# Substitutions in a minibinder against MsrA

The target is bacterial peptide methionine sulfoxide reductase MsrA, an enzyme that repairs oxidized methionine.

Target sequence: MKNNVIYLAGGCFWGVQAFFDFQKGIIKTTVGYAQGDVNNPSYEEVCTGKTNHTETLKIEFDQSKISLKEILDLYFSIIDPFLLNQQGNDKGTQYRTGIYSVNNSDYILVKNYLKNFQEQASKTVVVENEMLKNFFNAEEYHQKYLDKNPNGYCHIDLSVYKK

Starting design, a 90-residue minibinder: NPEKKLADTINKLKKSYSGEDKKKLEEHKEKLLGFLAKVPKLKEALKEIEEFQKFLKELKKDADVEANGKISKAFAYLGLIQEEVEKKLQ

Co-folded model of the target and the binder:
């Protein structure tokens, strides 16, 4: 079994987690805070926008069942790649889009993916492509939030994707 | 204590608004806290949480970055309150 990991920032991590938990080949997801300037921030600190963290989903996946390219296709189906520091009505630097790789081969795959997407687009793609610098788990009540709170806030219309 | 955190967050959020939106923030806060303070208006509390979230979702559409962050915190605390209420109703 060959597991891989990718980190995706796509706006409010409650909705992003709920979306990816539906997908085949996903082994485990964890919501947290990535790419910021301080260690172990609280949700409240991240909400200020002053720590420079993104709300981020850690995705552990089975490469034999789902490829990184397929994950990126799913990710681009739910984000607006042209919105700076915003997804839906969620405004702030913590809601910026980004793809954070843990190895160079994945970083290059993402770079090529974004280049091909940009070539097809009339607007500037603002999705970050970076090596992961840091990631801190969000508080337990954030994990699987929409499973625990089905009527809770979600910036994604999940009804389009559920069957 | 998520009720205390919610109240503090709403009190700060109100400073960013005037008129009807400021009034609605106060009304939703007091209504929910009132239901939670009394034995046992827990089903009414659940209904009020839903209405409060609906109002906050609309408010978020035009909120600036600072208010947007406070609204996000309010959603988080409402979720915690909802979980606690649902546990009590089991």
């Amino acid at each position: 079994m060959k597991n891989n990991v990718i980190y995706l920032a796509g706006g409010c991590f409650w909705g992003v987690q709920a979306f990816f938990d539906f997908q085949k080949g996903i082994i485990k997801t964890t919501v947290g805070y990535a790419q910021g300037d301080v260690n172990n921030p609280s949700y409240e600190e991240v909400c200020t926008g002053k720590t420079n963290h993104t709300e981020t989903l850690k995705i552990e996946f089975d490469q034999s069942k789902i490829s990184l390219k397929e994950i990126l296709d799913l990710y681009f189906s739910i984000i607006d790649p042209f919105l700076l520091n915003q997804q839906g009505n969620d405004k702030g630097t913590q809601y910026r889009t980004g793809i954070y790789s843990v190895n160079n081969s994945d970083y290059i795959l993402v770079k090529n993916y974004l280049k091909n997407f940009q070539e097809q687009a009339s607007k500037t793609v603002v999705v970050e492509n970076e090596m992961l610098k840091n990631f801190f788990n969000a508080e337990e009540y954030h994990q699987k939030y929409l499973d625990k709170n089905p009527n809770g806030y979600c910036h994604i219309d999940l009804s389009v994707y559920k069957k | 204590n998520p009720e205390k955190k919610l109240a503090d967050t709403i009190n700060k959020l109100k400073k960013s608004y005037s008129g009807e939106d400021k009034k609605k923030l106060e009304e939703h806060k007091e209504k929910l806290l009132g239901f939670l303070a009394k034995v046992p208006k827990l089903k009414e509390a659940l209904k009020e949480i839903e209405e409060f979230q609906k109002f906050l979702k609309e408010l978020k559409k035009d909120a600036d970055v600072e208010a947007n962050g406070k609204i996000s915190k309010a959603f988080a605390y409402l979720g915690l309150i909802q979980e606690e209420v649902e546990k009590k109703l089991q």

Every structure and outcome here reflects a computed view of the interface, with nothing measured at the bench.

The binder meets MsrA mainly through helix 4, which lies along an aromatic surface that includes the target's Trp14, Tyr43, Tyr141 and Tyr153. Helix 3 and the following loop reach target loop residues Asn89 to Lys91 and Tyr153, while binder Lys5 in helix 1 forms a salt bridge with target Glu44. Each variant is compared with the baseline, the best design so far.

## 1. S72D

Replacing Ser72 in binder helix 4 with aspartate gives a far poorer predicted binder. The serine hydrogen-bonds to target Tyr95 and, through its backbone, to target Tyr43. The variant has no reliable pose, but a plausible cost is burying a negative charge near target Asp90.

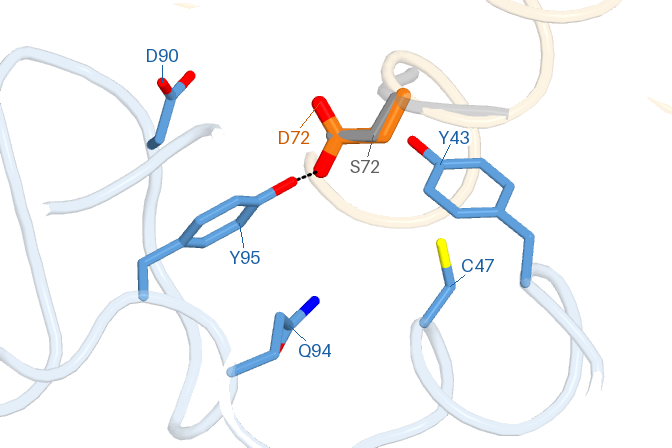
S72D beside target Tyr43, Asp90 and Tyr95, with the old side chain gray, the new one orange and target residues blue. Each close-up shows one of several predicted models, with close polar atoms joined by dashes; the discussion ignores those that don't recur across predictions.

## 2. V65D

With aspartate in place of binder Val65, early in helix 4, computed binding goes down sharply. The valine only grazes target Lys91 and Gly92, and the variant cannot be placed with confidence, so the contacts do not explain a loss this large.

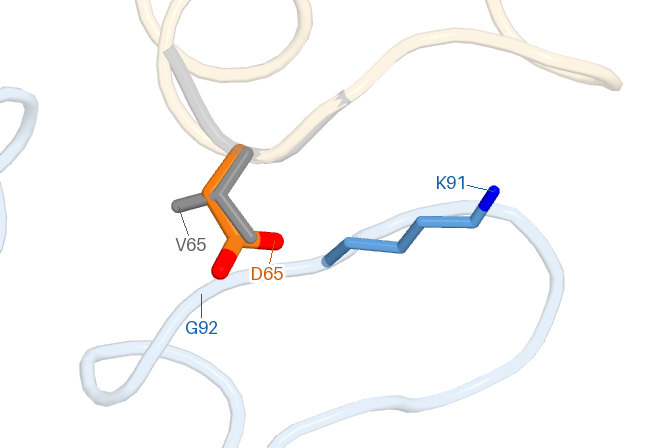
V65D overlaid on the baseline pose, near target Lys91 and Gly92.

## 3. Q82D

The Q82D variant, altered farther along helix 4, ranks far lower. Binder Gln82 only brushes target Asn149, and no dependable pose emerges with aspartate. Losing so slight a contact explains little; aspartate's low helix propensity or its charge may be responsible.

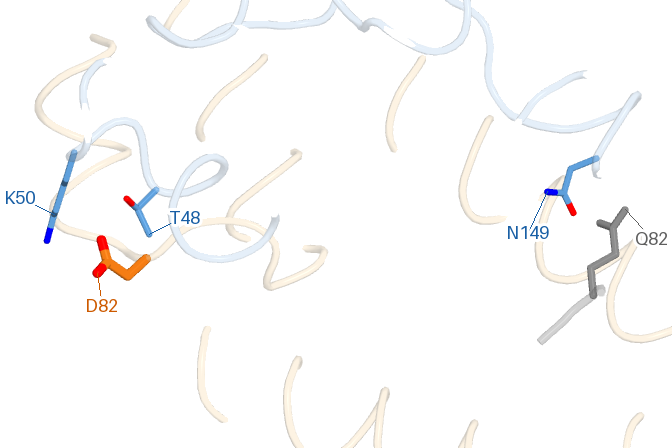
Q82D superimposed on the baseline pose, with target Thr48, Lys50 and Asn149.

## 4. K60V

Valine at position 60 in binder helix 3 is predicted to be severely damaging. Lys60 forms a salt bridge with target Asp90 and rests against target Tyr153. The variant's placement is uncertain, but a short, neutral side chain can supply neither that charge nor that reach.

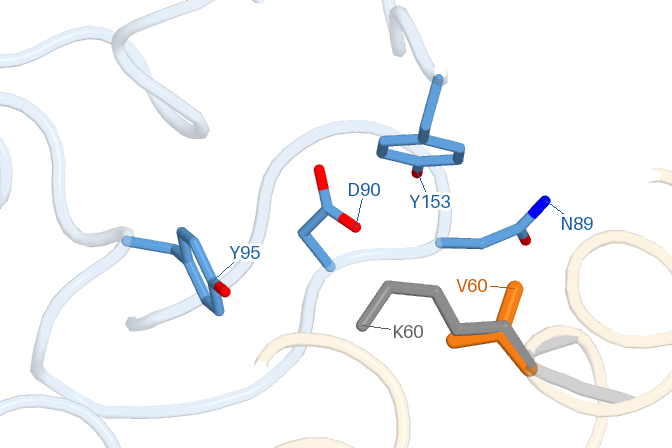
K60V laid onto the baseline pose, near target Asp90 and Tyr153.

## 5. K60A

Predicted affinity is much lower when the same binder lysine becomes alanine, again without a trustworthy pose. Alanine suits helices well, so valine's branching cannot be the shared explanation. Both losses point to a need for the long, positive side chain that reaches target Asp90.

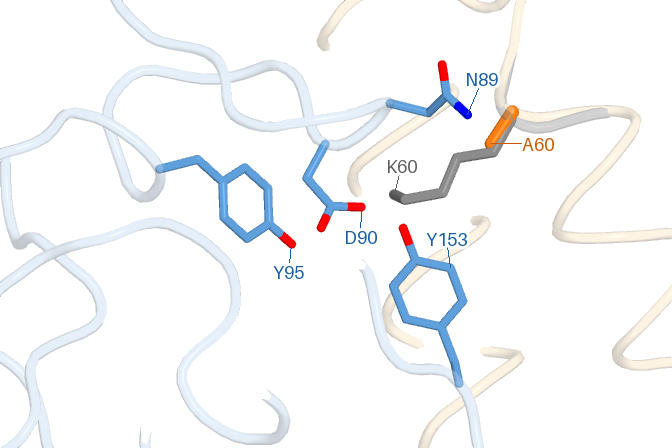
K60A laid onto the baseline pose, among target Asn89, Asp90, Tyr95 and Tyr153.

## 6. K61R

Arginine in place of Lys61, in binder helix 3, is predicted to be tolerated, with little change in rank. Either residue leans on target Asn89, suggesting that these long, positive side chains are interchangeable here. The starting design remains the baseline.

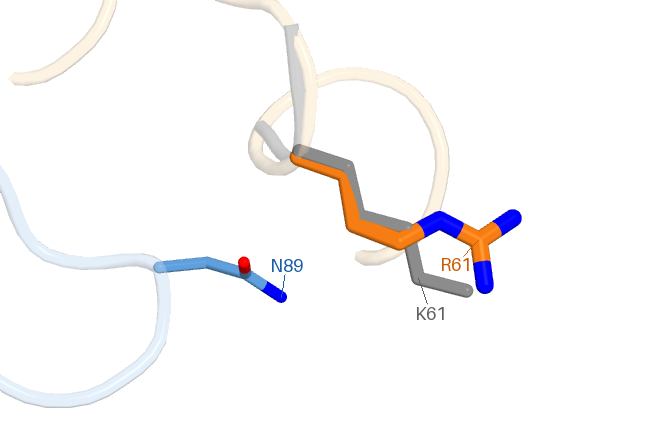
K61R next to target Asn89.

## 7. F75Y

F75Y adds a hydroxyl to a ring in binder helix 4, and computed binding drops steeply. Phe75 sits against target Trp14 and Tyr153, with a backbone hydrogen bond to target Tyr145. No convincing pose is found for the variant. The hydroxyl may crowd this aromatic site or be buried without a partner.

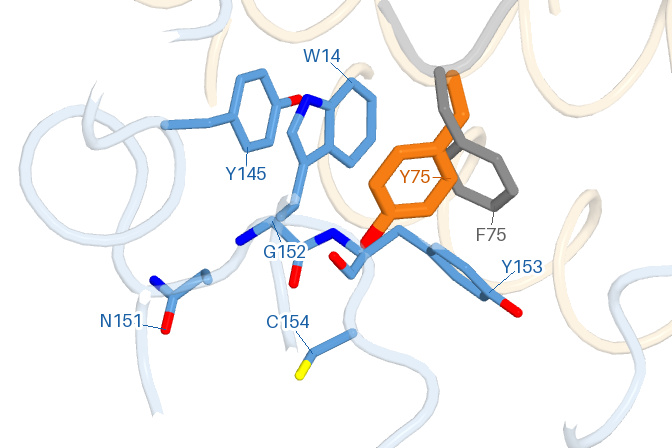
F75Y overlaid on the baseline pose, among target Trp14, Tyr145 and Tyr153.

## 8. G79F

Changing Gly79 in helix 4 to phenylalanine makes a better predicted binder. Glycine scarcely reaches target Tyr145 and Asn149, whereas the ring packs against both and against target Tyr141 and Lys148.

Elsewhere, binder Phe75 loses its backbone hydrogen bond to target Tyr145, and binder Glu83 loses its packing against target Lys148 and its hydrogen bond to Asn149. Covering a partly aromatic patch appears to outweigh these losses, and replacing glycine may also steady the helix. G79F enters the baseline.

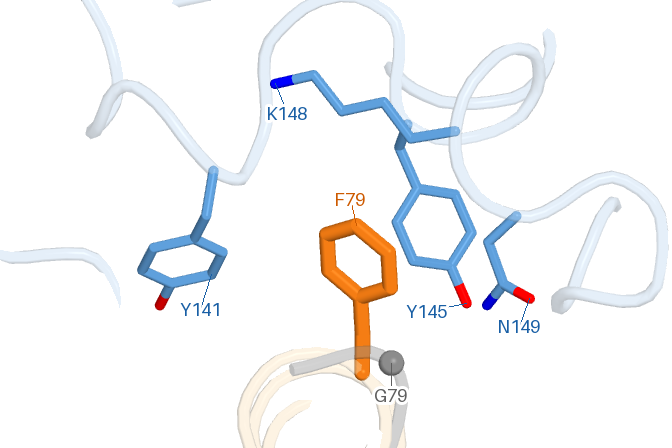
G79F with target Tyr141, Tyr145, Lys148 and Asn149.

## 9. P2E

Glutamate for Pro2, at the start of binder helix 1, leaves predicted affinity about level. Neither residue makes lasting contact with MsrA. The salt bridge from binder Lys5 to target Glu44 disappears, which suggests that it contributes little. The substitution is not kept.

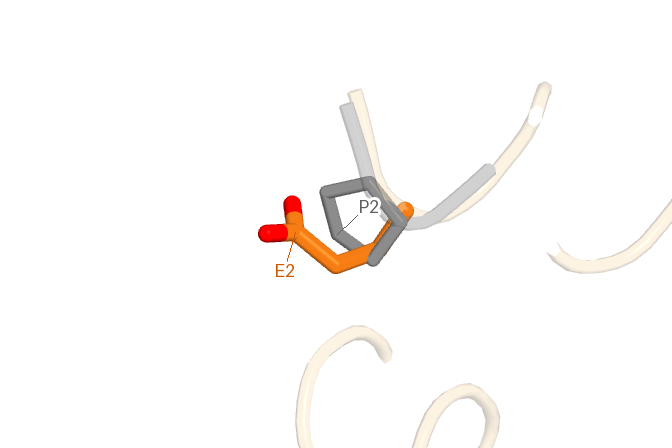
P2E, with no target residue near enough to be drawn.

## 10. K73I

Computed binding goes up when isoleucine replaces Lys73 in binder helix 4. Lysine lies against target Glu44 and Cys47; isoleucine keeps those contacts and adds target Tyr43. Binder Val65 also settles against target Gly92, while binder Lys5 loses its salt bridge and binder Ser72 its backbone hydrogen bond to target Tyr43.

Despite the neighboring glutamate, this site seems to reward nonpolar packing more than positive charge. K73I joins G79F in the baseline.

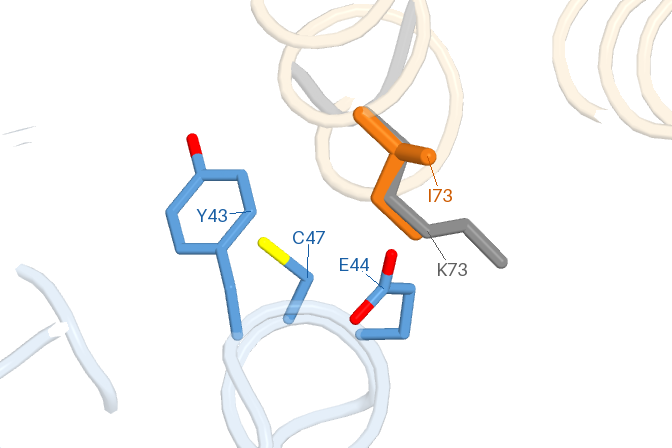
K73I beside target Tyr43, Glu44 and Cys47.

## 11. A63F

Phenylalanine at Ala63, in the binder loop between helices 3 and 4, is predicted to be highly damaging. Alanine hydrogen-bonds to target Lys91 through its backbone. The variant has no settled pose, but a bulky ring could prevent the close approach that this bond requires.

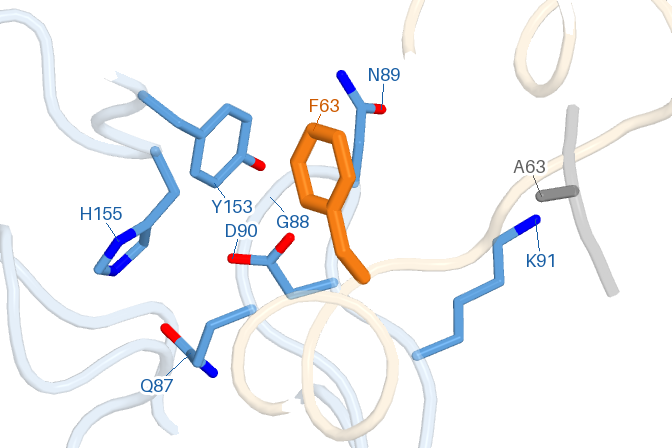
A63F superimposed on the baseline pose, near target Asn89, Asp90, Lys91 and Tyr153.

## 12. F75G

Reducing binder Phe75 to glycine gives a variant that ranks far lower. The ring packs against target Trp14 and Tyr153, and without it the binder cannot be positioned reliably. Glycine probably leaves a hydrophobic space empty and may loosen helix 4.

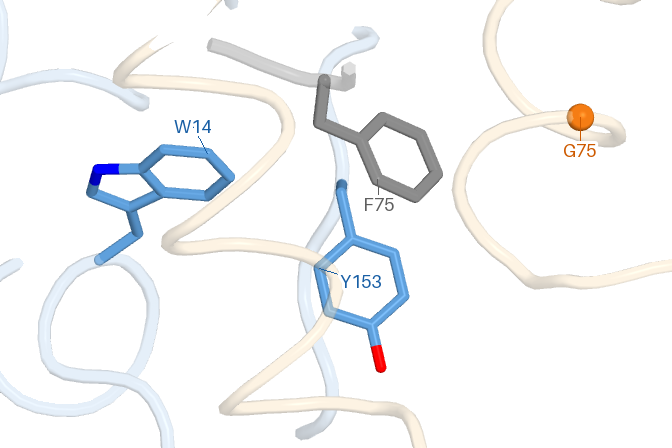
F75G laid onto the baseline pose, with target Trp14 and Tyr153.

## 13. Q82S

With serine at binder position 82, computed binding is essentially unchanged. In the current baseline Gln82 hydrogen-bonds to target Asn149. Serine makes no persistent contact, and binder Ala76 also loses its packing against target Trp14.

The hydrogen bond therefore looks dispensable. The Q82D loss more likely reflects aspartate itself, although that variant has a different baseline. Gln82 stays.

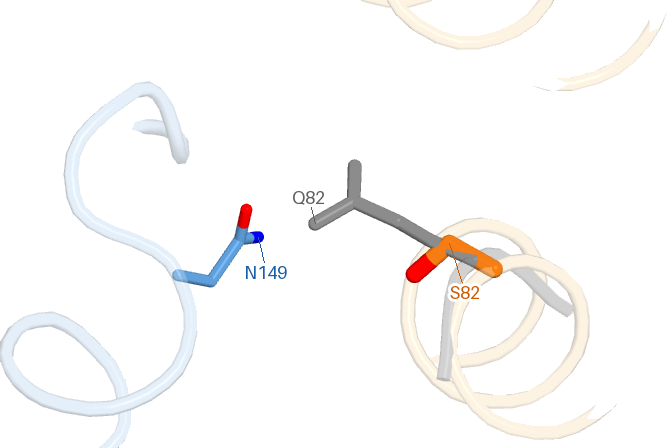
Q82S next to target Asn149.

## 14. A76L

Leucine in place of Ala76 in helix 4 yields a much poorer predicted binder. The alanine is tucked among target Trp14, Tyr43 and Tyr141. No credible pose is available for leucine, which is probably too large for the space between these rings.

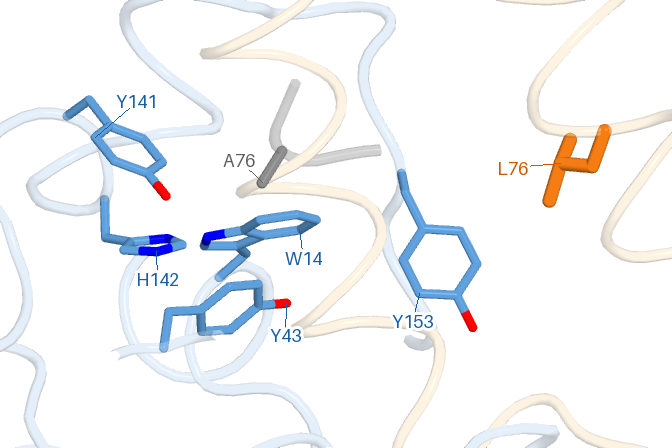
A76L overlaid on the baseline pose, among target Trp14, Tyr43, Tyr141 and His142.

## 15. F75I

Isoleucine at binder position 75 is predicted to be advantageous. Like phenylalanine, it packs against target Trp14 and Tyr153. The new contacts appear in helix 3, where binder Gln53 now hydrogen-bonds to the backbone of target Asn151 and rests on target Gly152.

A more compact hydrophobic side chain may fill the site while letting helix 3 approach. That reading also fits the other substitutions here, with glycine too small and tyrosine too long or polar. F75I is kept.

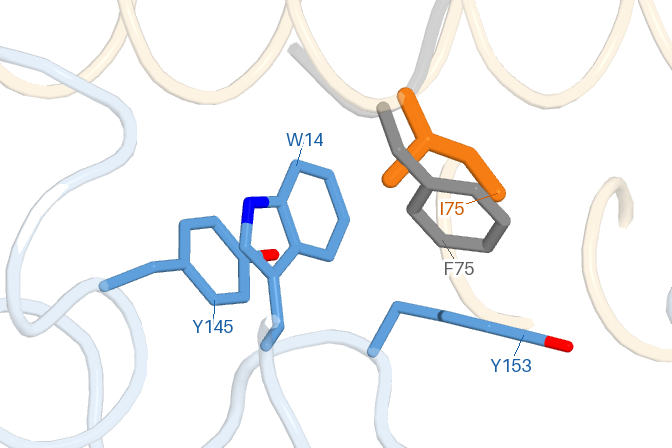
F75I with target Trp14, Tyr145 and Tyr153.

## The final design

The best design combines G79F, K73I and F75I. It ranks far higher than the starting design, and its interface is predicted with confidence.

Final sequence: NPEKKLADTINKLKKSYSGEDKKKLEEHKEKLLGFLAKVPKLKEALKEIEEFQKFLKELKKDADVEANGKISIAIAYLFLIQEEVEKKLQ

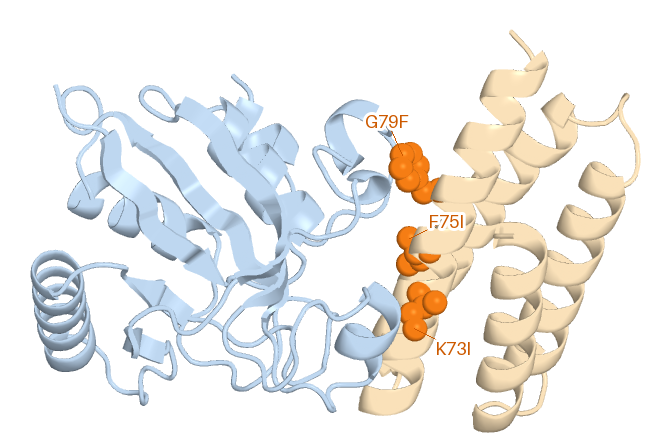
The whole final complex, with the target pale blue, the binder pale orange and side chains that differ from the start as orange spheres.

## What this target wants from a binder

The predictions favor a helix whose hydrophobic side chains are sized to MsrA's aromatic surface. That means phenylalanine at binder position 79 against target Tyr141 and Tyr145, isoleucine at 75 against target Trp14 and Tyr153, and isoleucine at 73 against target Glu44 and Cys47. Binder position 76 appears to need something as small as alanine.

Around this core, they favor keeping binder Lys60 paired with target Asp90, a small neutral Ser72 bonded to target Tyr95, and a compact Ala63 beside target Lys91. In the model, binder Asn68 hydrogen-bonds to the target backbone at Asn89 and Lys91, and binder Tyr77 to target Glu44, though no variant tests either. Binder positions 2, 61 and 82 accept glutamate, arginine and serine, respectively, without predicted gain.

The predictions argue against aspartate at binder positions 65, 72 and 82, short neutral residues at 60, added bulk at 63 or 76, and either tyrosine or glycine at 75.